A binder for this site on a bacterial HicB family protein faces a mixed chemical problem. Strands offer backbone groups that need precisely placed hydrogen-bond partners, while both the strands and the neighbouring helical surface intersperse hydrophobic side chains with negatively charged glutamates.

Target sequence: MKQSFTASVWQEEGLFVAQCLEVDIASQGETEEEALVNLKEAMELHFETPIATVLPEIKKFQAEVSVA

Starting nanobody (VHH) sequence: QVQLQESGGGLEQPGGSLRLSCATSGVNFISWTLGWYRQAPGKQRELVATFLGVRSTKYADFVEGRFTISRDNAKNTVYLQMNGLRPEDTAVYYCHARRFLGPGRPSEHYWGQGTQVTVSS

The two are predicted to dock like this:
Amino acid sequence: MKQSFTASVWQEEGLFVAQCLEVDIASQGETEEEALVNLKEAMELHFETPIATVLPEIKKFQAEVSVA
Amino acid sequence: QVQLQESGGGLEQPGGSLRLSCATSGVNFISWTLGWYRQAPGKQRELVATFLGVRSTKYADFVEGRFTISRDNAKNTVYLQMNGLRPEDTAVYYCHARRFLGPGRPSEHYWGQGTQVTVSS
């Protein structure tokens, strides 16, 4: 069964890092695409064993903020 | 508690082979980045080989295809197969684990105690 996940992607020490927001799994790559492919593989391996996992719901909201 | 324990170092002749092992505990073996570094006397610690994901890898240029990093996920163990050893490969070899904490937060680095590799000239 396919399921959607959300990744945060940034650079650290010359490599791209992709970290899943819903579960604590990250991977790296020399490009953003490579980091995301590696994250996908790590996620698929993590979920190979049937594990009941409560996934967080990601919601957007607005706030009025003051900037000095 | 994170523990990284290297083994398999020793004395070898040029052209010889060694296989290093790193047994890990307290590590998220799927998520954390695992690899090997080395430090020769009077030099800074340098990357040898690392996983970027569960299969994807990166090697330092000086490896020149002579070393292979591998892993056994069931045993939480990382290996470095070293072939074609040269005197300049003489160093203490360290197992390394890296945990990412998110953007804007420096990753955590964990090191084993090291295993000595000596290649006689």

Every structure and outcome described here was computed, and none was measured in an experiment. Residues are numbered sequentially along each chain, without an antibody numbering scheme.

In the starting model, the binder's CDR1 and CDR2 loops spanned the strand around target Q28 and the helix carrying target E41 and L45. CDR3 reached target W10, E12, E13 and V17.

## Mutant 1: position 55

Changing R to Y at position 55 was predicted to preserve the starting design's affinity. This CDR2 arginine had formed a salt bridge with target E41, whereas tyrosine rested against target E41 and L45. The added packing may have offset the lost charge pair. The starting design remained the current lead.

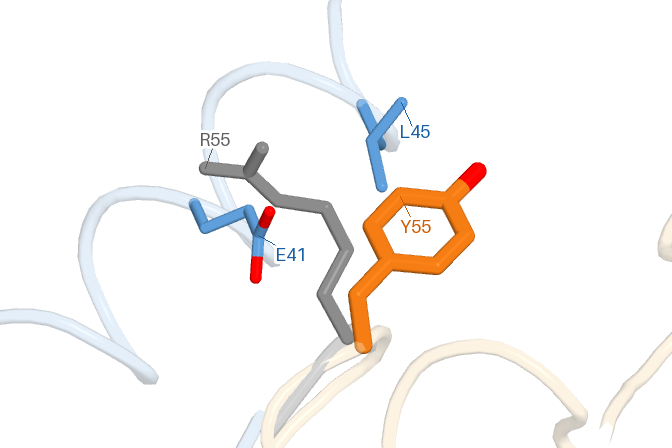
R to Y at position 55 beside target E41 and L45, with the old side chain gray, the new one orange and target residues blue. Throughout, dashed lines are the polar contacts of just the one model drawn; the discussion ignores those that don't recur across predictions.

## Mutant 2: positions 56 and 100

With S to V at position 56 and F to P at position 100, the nanobody ended up with weaker predicted binding. In CDR2, valine traded serine's hydrogen bond to target E34 for packing against target N38. In CDR3, phenylalanine had covered target E12, V17 and Q28 and made a backbone hydrogen bond to Q19; proline only grazed target W10, V17 and A26. Either loss could have mattered, and neither mutation was kept.

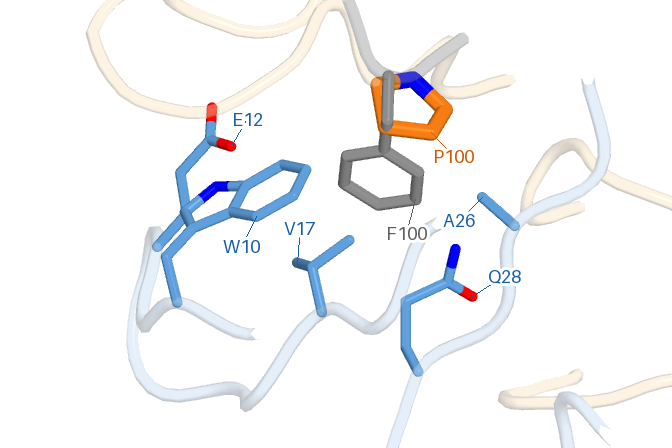
F to P at position 100, with target W10, E12, V17, A26 and Q28.

## Mutant 3: position 33

The takeaway for T to A at position 33 was that predicted binding improved. This CDR1 threonine had hydrogen-bonded to target Q28, which alanine hardly reached. However, the backbone of binder F51 gained a hydrogen bond to that glutamine, suggesting that a smaller side chain let its neighbours settle more favorably. This mutant became the current lead.

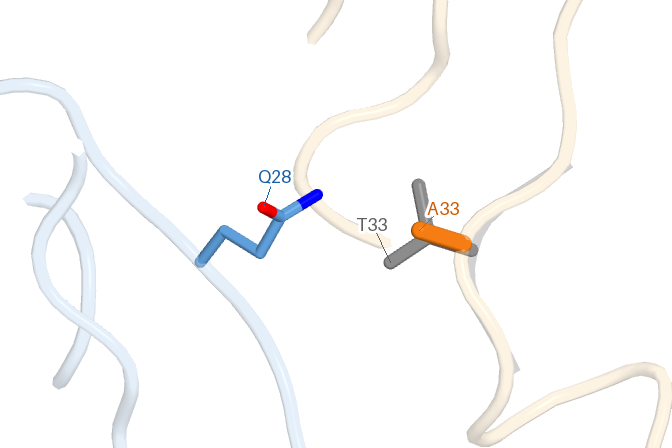
T to A at position 33, with target Q28.

## Mutant 4: position 31

After S to G at position 31, the computed affinity was higher. Serine, in CDR1, had touched target I25 and hydrogen-bonded to the backbone of A26. Glycine bonded to target A26 backbone to backbone, while binder W32 gained a hydrogen bond and R99 a salt bridge to target D24. Having no side chain probably helped the loop fit against the strand. The mutation joined A33 in the current lead.

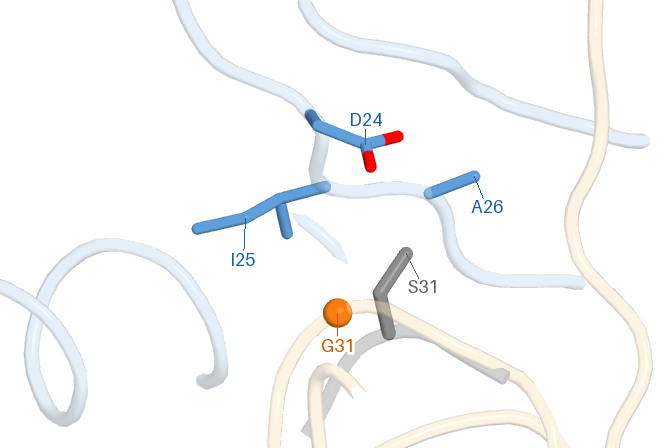
S to G at position 31, with target D24, I25 and A26.

## Mutant 5: position 54

Introducing V to E at position 54 left the current lead as the far better predicted binder. The CDR2 valine had lain against target E41, A42 and L45. Glutamate gained a backbone hydrogen bond to target E41 but lost A42, and CDR1 lost hydrogen bonds to target D24 and A26. A negative charge beside target E41 may have been costly in this particular sequence context. The mutant was set aside.

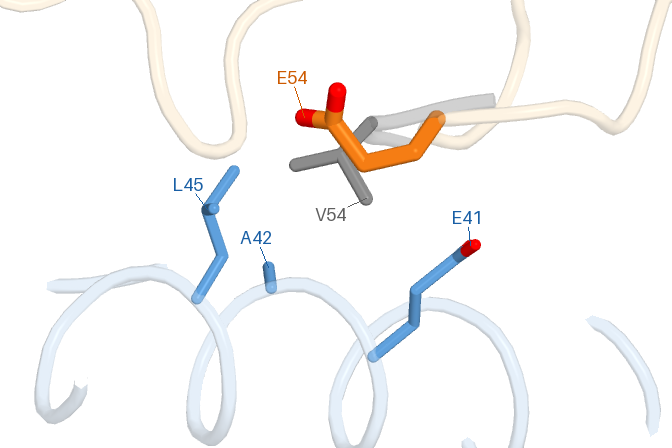
V to E at position 54, with target E41, A42 and L45.

## Mutant 6: position 103

Changing P to I at position 103 was predicted to reduce affinity relative to the current lead. Both residues packed against target W10 from CDR3, so the local contact did not explain the difference, although CDR1 again lost its bonds to target D24 and A26. Proline stayed.

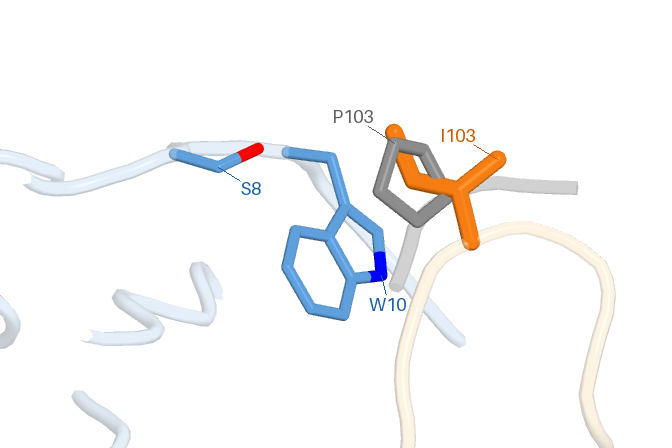
P to I at position 103, with target S8 and W10.

## Mutant 7: position 52

As for L to F at position 52, the nanobody ended up binding worse in the model. The CDR2 leucine had packed against target Q28 and paired with its backbone. Phenylalanine touched target L15, Q28 and E30 and made a backbone hydrogen bond to N38, but that pairing disappeared. The larger ring may have pushed the binder's backbone out of position, and leucine was retained.

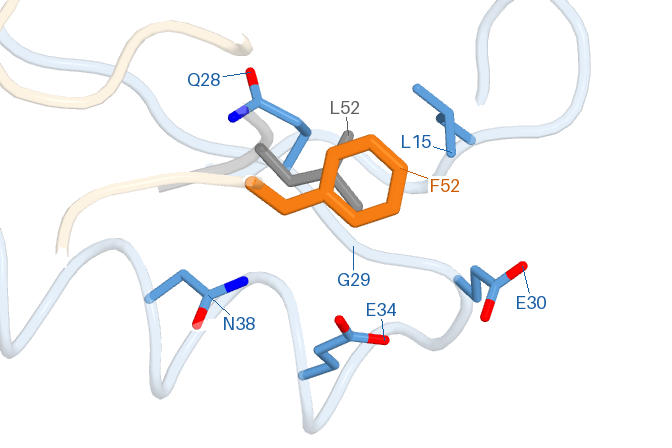
L to F at position 52, with target L15, Q28, G29, E30, E34 and N38.

## Mutant 8: positions 31 and 54

For G to L at position 31 with V to A at position 54, predicted binding deteriorated sharply. Glycine had bonded to the backbone of target A26, and valine had covered target E41, A42 and L45. The mutant could not be placed reliably on the target, so its contacts were unknown. Crowding at the strand and reduced packing on the helix were both plausible causes. The pair was discarded.

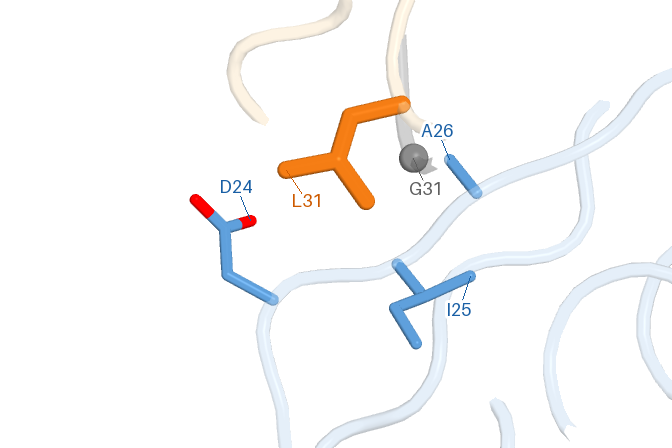
G to L at position 31, with target D24, I25 and A26.

## Mutant 9: position 102

When G to W at position 102 was introduced, the current lead remained the better predicted binder. The CDR3 glycine had made a backbone hydrogen bond to target Q19; tryptophan leaned on that residue instead, and CDR1 lost its bonds to target D24 and A26. The added surface apparently did not repay those losses, and glycine stayed.

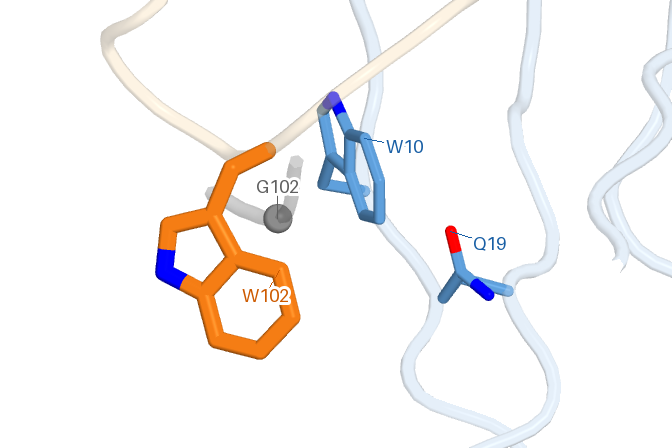
G to W at position 102, with target W10 and Q19.

## Mutant 10: positions 54 and 98

After V to E at position 54 and R to L at position 98, the predicted affinity was higher. Of valine's three helix partners, glutamate retained only target E41. In CDR3, leucine gave up arginine's salt bridges to target E12 and E13 and merely brushed E13 and L15. Meanwhile, the backbone of binder G31 switched from target A26 to S27 and Q28.

The same glutamate alone had fared far worse in mutant 5, so L98 made the difference in that background, though it was never tested by itself. Releasing the salt bridges perhaps allowed a better fit along the strand. Both mutations entered the current lead.

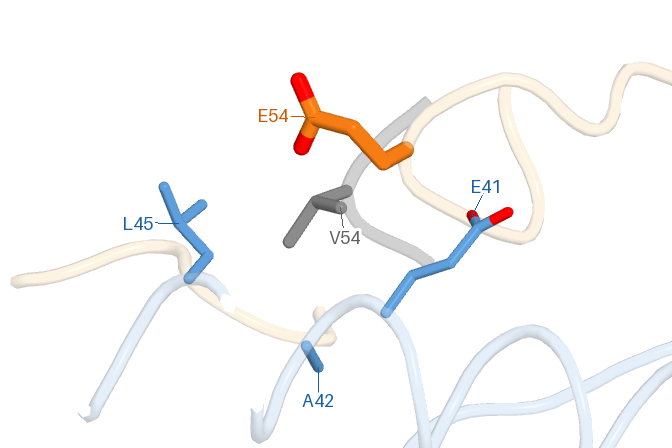
V to E at position 54, with target E41, A42 and L45.

## Mutant 11: position 31

Reverting G to S at position 31 left the current lead far ahead in predicted binding. Serine bonded to the backbone of target A26 again and kept a backbone bond to Q28, but binder positions 31 and 52 both lost their bonds to target S27. Together with mutant 4, this suggested that even a small side chain here disturbed the fit to the strand. Glycine was kept.

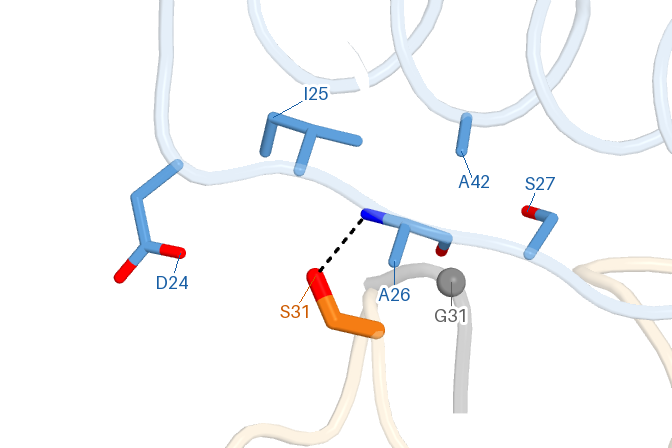
G to S at position 31, with target D24, I25, A26, S27 and A42.

## Mutant 12: position 52

Compared with the current lead, L to A at position 52 was predicted to reduce affinity. Leucine by now packed against target L15, Q28 and G29 and made backbone hydrogen bonds to S27, Q28 and N38. Alanine kept only the bond to target Q28. Since phenylalanine had also fallen short, an intermediate size seemed to suit this spot, and leucine stayed.

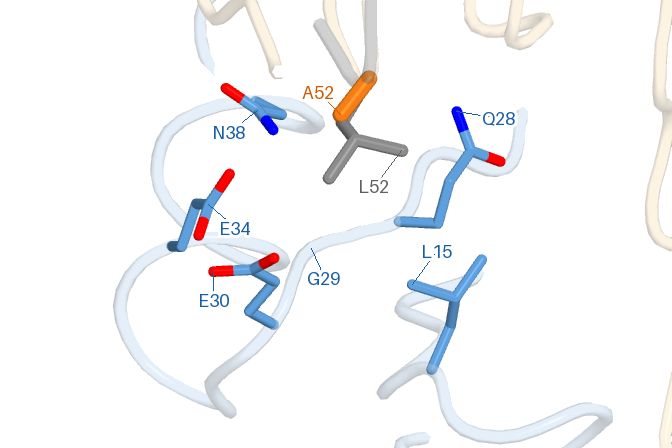
L to A at position 52, with target L15, Q28, G29, E30, E34 and N38.

## Mutant 13: positions 33 and 56

With A to W at position 33 and S to A at position 56, the nanobody ended up with far weaker modelled binding. Binder A33 had sat against target Q28, and S56 had hydrogen-bonded to target E34. No dependable arrangement of the complex emerged for the mutant. Tryptophan may have been too bulky, and alanine lacked serine's hydroxyl, but the effects could not be separated. Neither was carried forward.

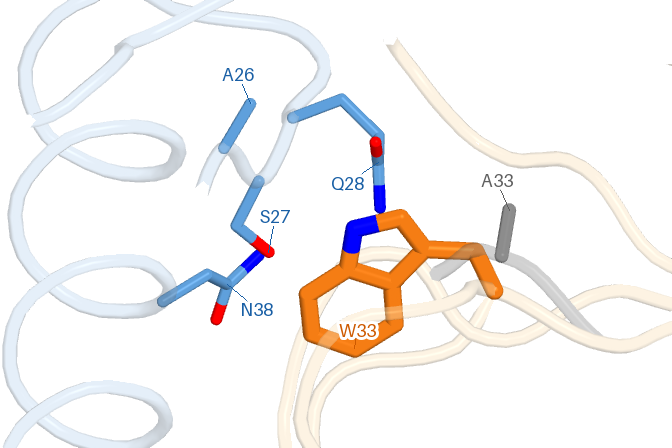
A to W at position 33, laid onto the earlier design's pose, with target A26, S27, Q28 and N38.

## Mutant 14: position 103

The takeaway for P to Q at position 103 was that predicted binding held steady. Proline's contact with target W10 vanished and glutamine found no lasting partner, while binder I30 picked up target I25. Isoleucine had earlier kept the W10 contact yet done worse, so that contact seemed a poor guide to the outcome. The current lead was unchanged.

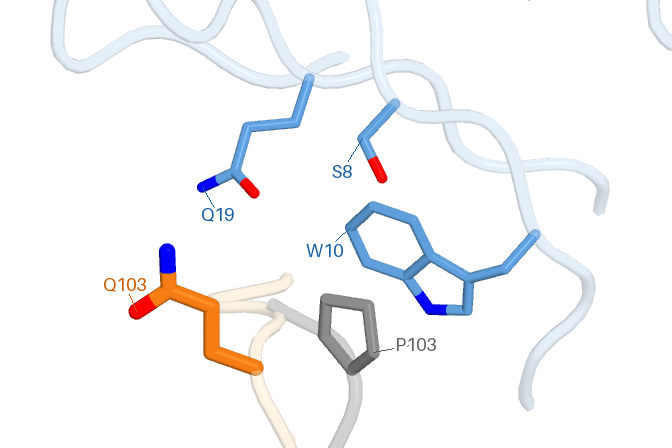
P to Q at position 103, with target S8, W10 and Q19.

## Mutant 15: positions 55 and 100

Combining R to H at position 55 with F to I at position 100 left the current lead as the better predicted binder. Histidine scarcely reached target E41, arginine's salt-bridge partner. Phenylalanine had spanned target E12, L15, V17 and Q28, whereas isoleucine met W10 and V17. Lost charge pairing, narrower packing or both could have been responsible, and the pair was dropped.

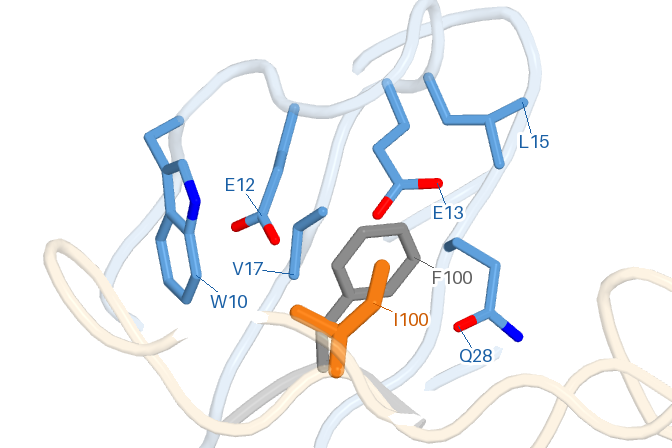
F to I at position 100, with target W10, E12, E13, L15, V17 and Q28.

## Mutant 16: positions 100 and 102

After F to I at position 100 and G to W at position 102, the expected affinity was much lower. Isoleucine kept target E12 and V17 but lost L15 and Q28. Where glycine had only skimmed the surface, tryptophan pressed against target Q19 and L21, and binder L101 lost its backbone hydrogen bond to target Q19. Both mutations had appeared in weaker mutants, and together they may have distorted the fit of CDR3. Neither was adopted.

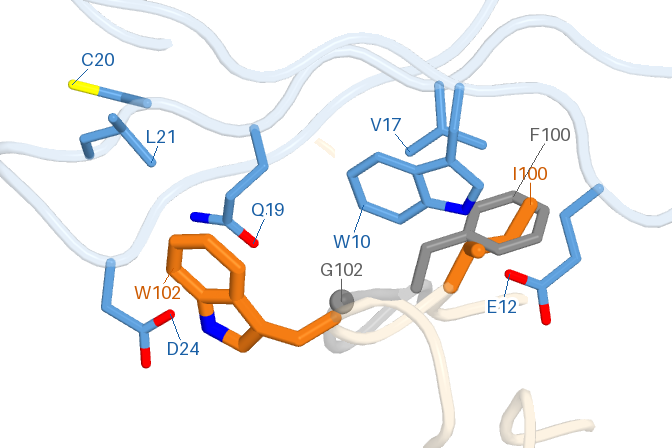
F to I at position 100 and G to W at position 102, with target W10, E12, V17, Q19, C20, L21 and D24.

## The final design and what the target favored

The best design was mutant 10, carrying S to G at position 31, T to A at position 33, V to E at position 54 and R to L at position 98. It was predicted to bind far better than the starting nanobody, with a confidently modelled interface.

Final sequence: QVQLQESGGGLEQPGGSLRLSCATSGVNFIGWALGWYRQAPGKQRELVATFLGERSTKYADFVEGRFTISRDNAKNTVYLQMNGLRPEDTAVYYCHALRFLGPGRPSEHYWGQGTQVTVSS

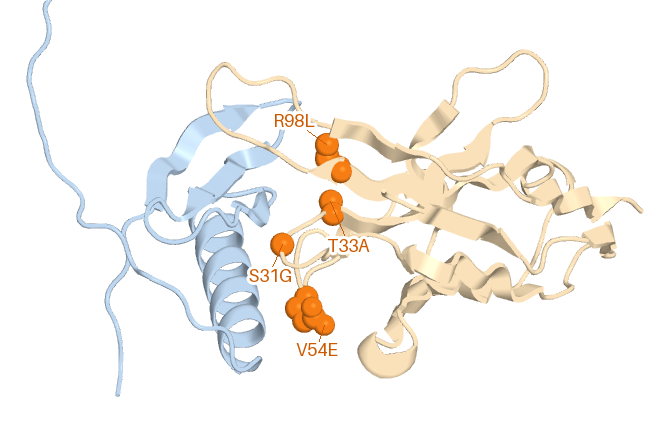
The whole final complex, with the target pale blue, the binder pale orange and side chains that differ from the start as orange spheres.

The predictions favored a binder whose backbone could hydrogen-bond to target S27 and Q28, with glycine at position 31, a small alanine at 33 and a medium-sized leucine at 52. Hydrophobic binder I30 covered target A42, L45 and H46, and aromatic F100 lay across the strands, although F100 was only ever replaced alongside another mutation.

Polar residues met the target's glutamates: binder R55 and K58 formed salt bridges with target E41 and E30, binder S56 bonded to target E34, and binder S107 and H109 to target E13. Not every salt bridge was needed, since tyrosine matched arginine at 55 and the best design lacked R98.

The predictions argued against serine at binder position 31, a larger or smaller residue at 52, tryptophan at 102, isoleucine at 103, glutamate at 54 without leucine at 98, and probably bulk at 33. Overall, they favored a close backbone fit to the strand over added side-chain size.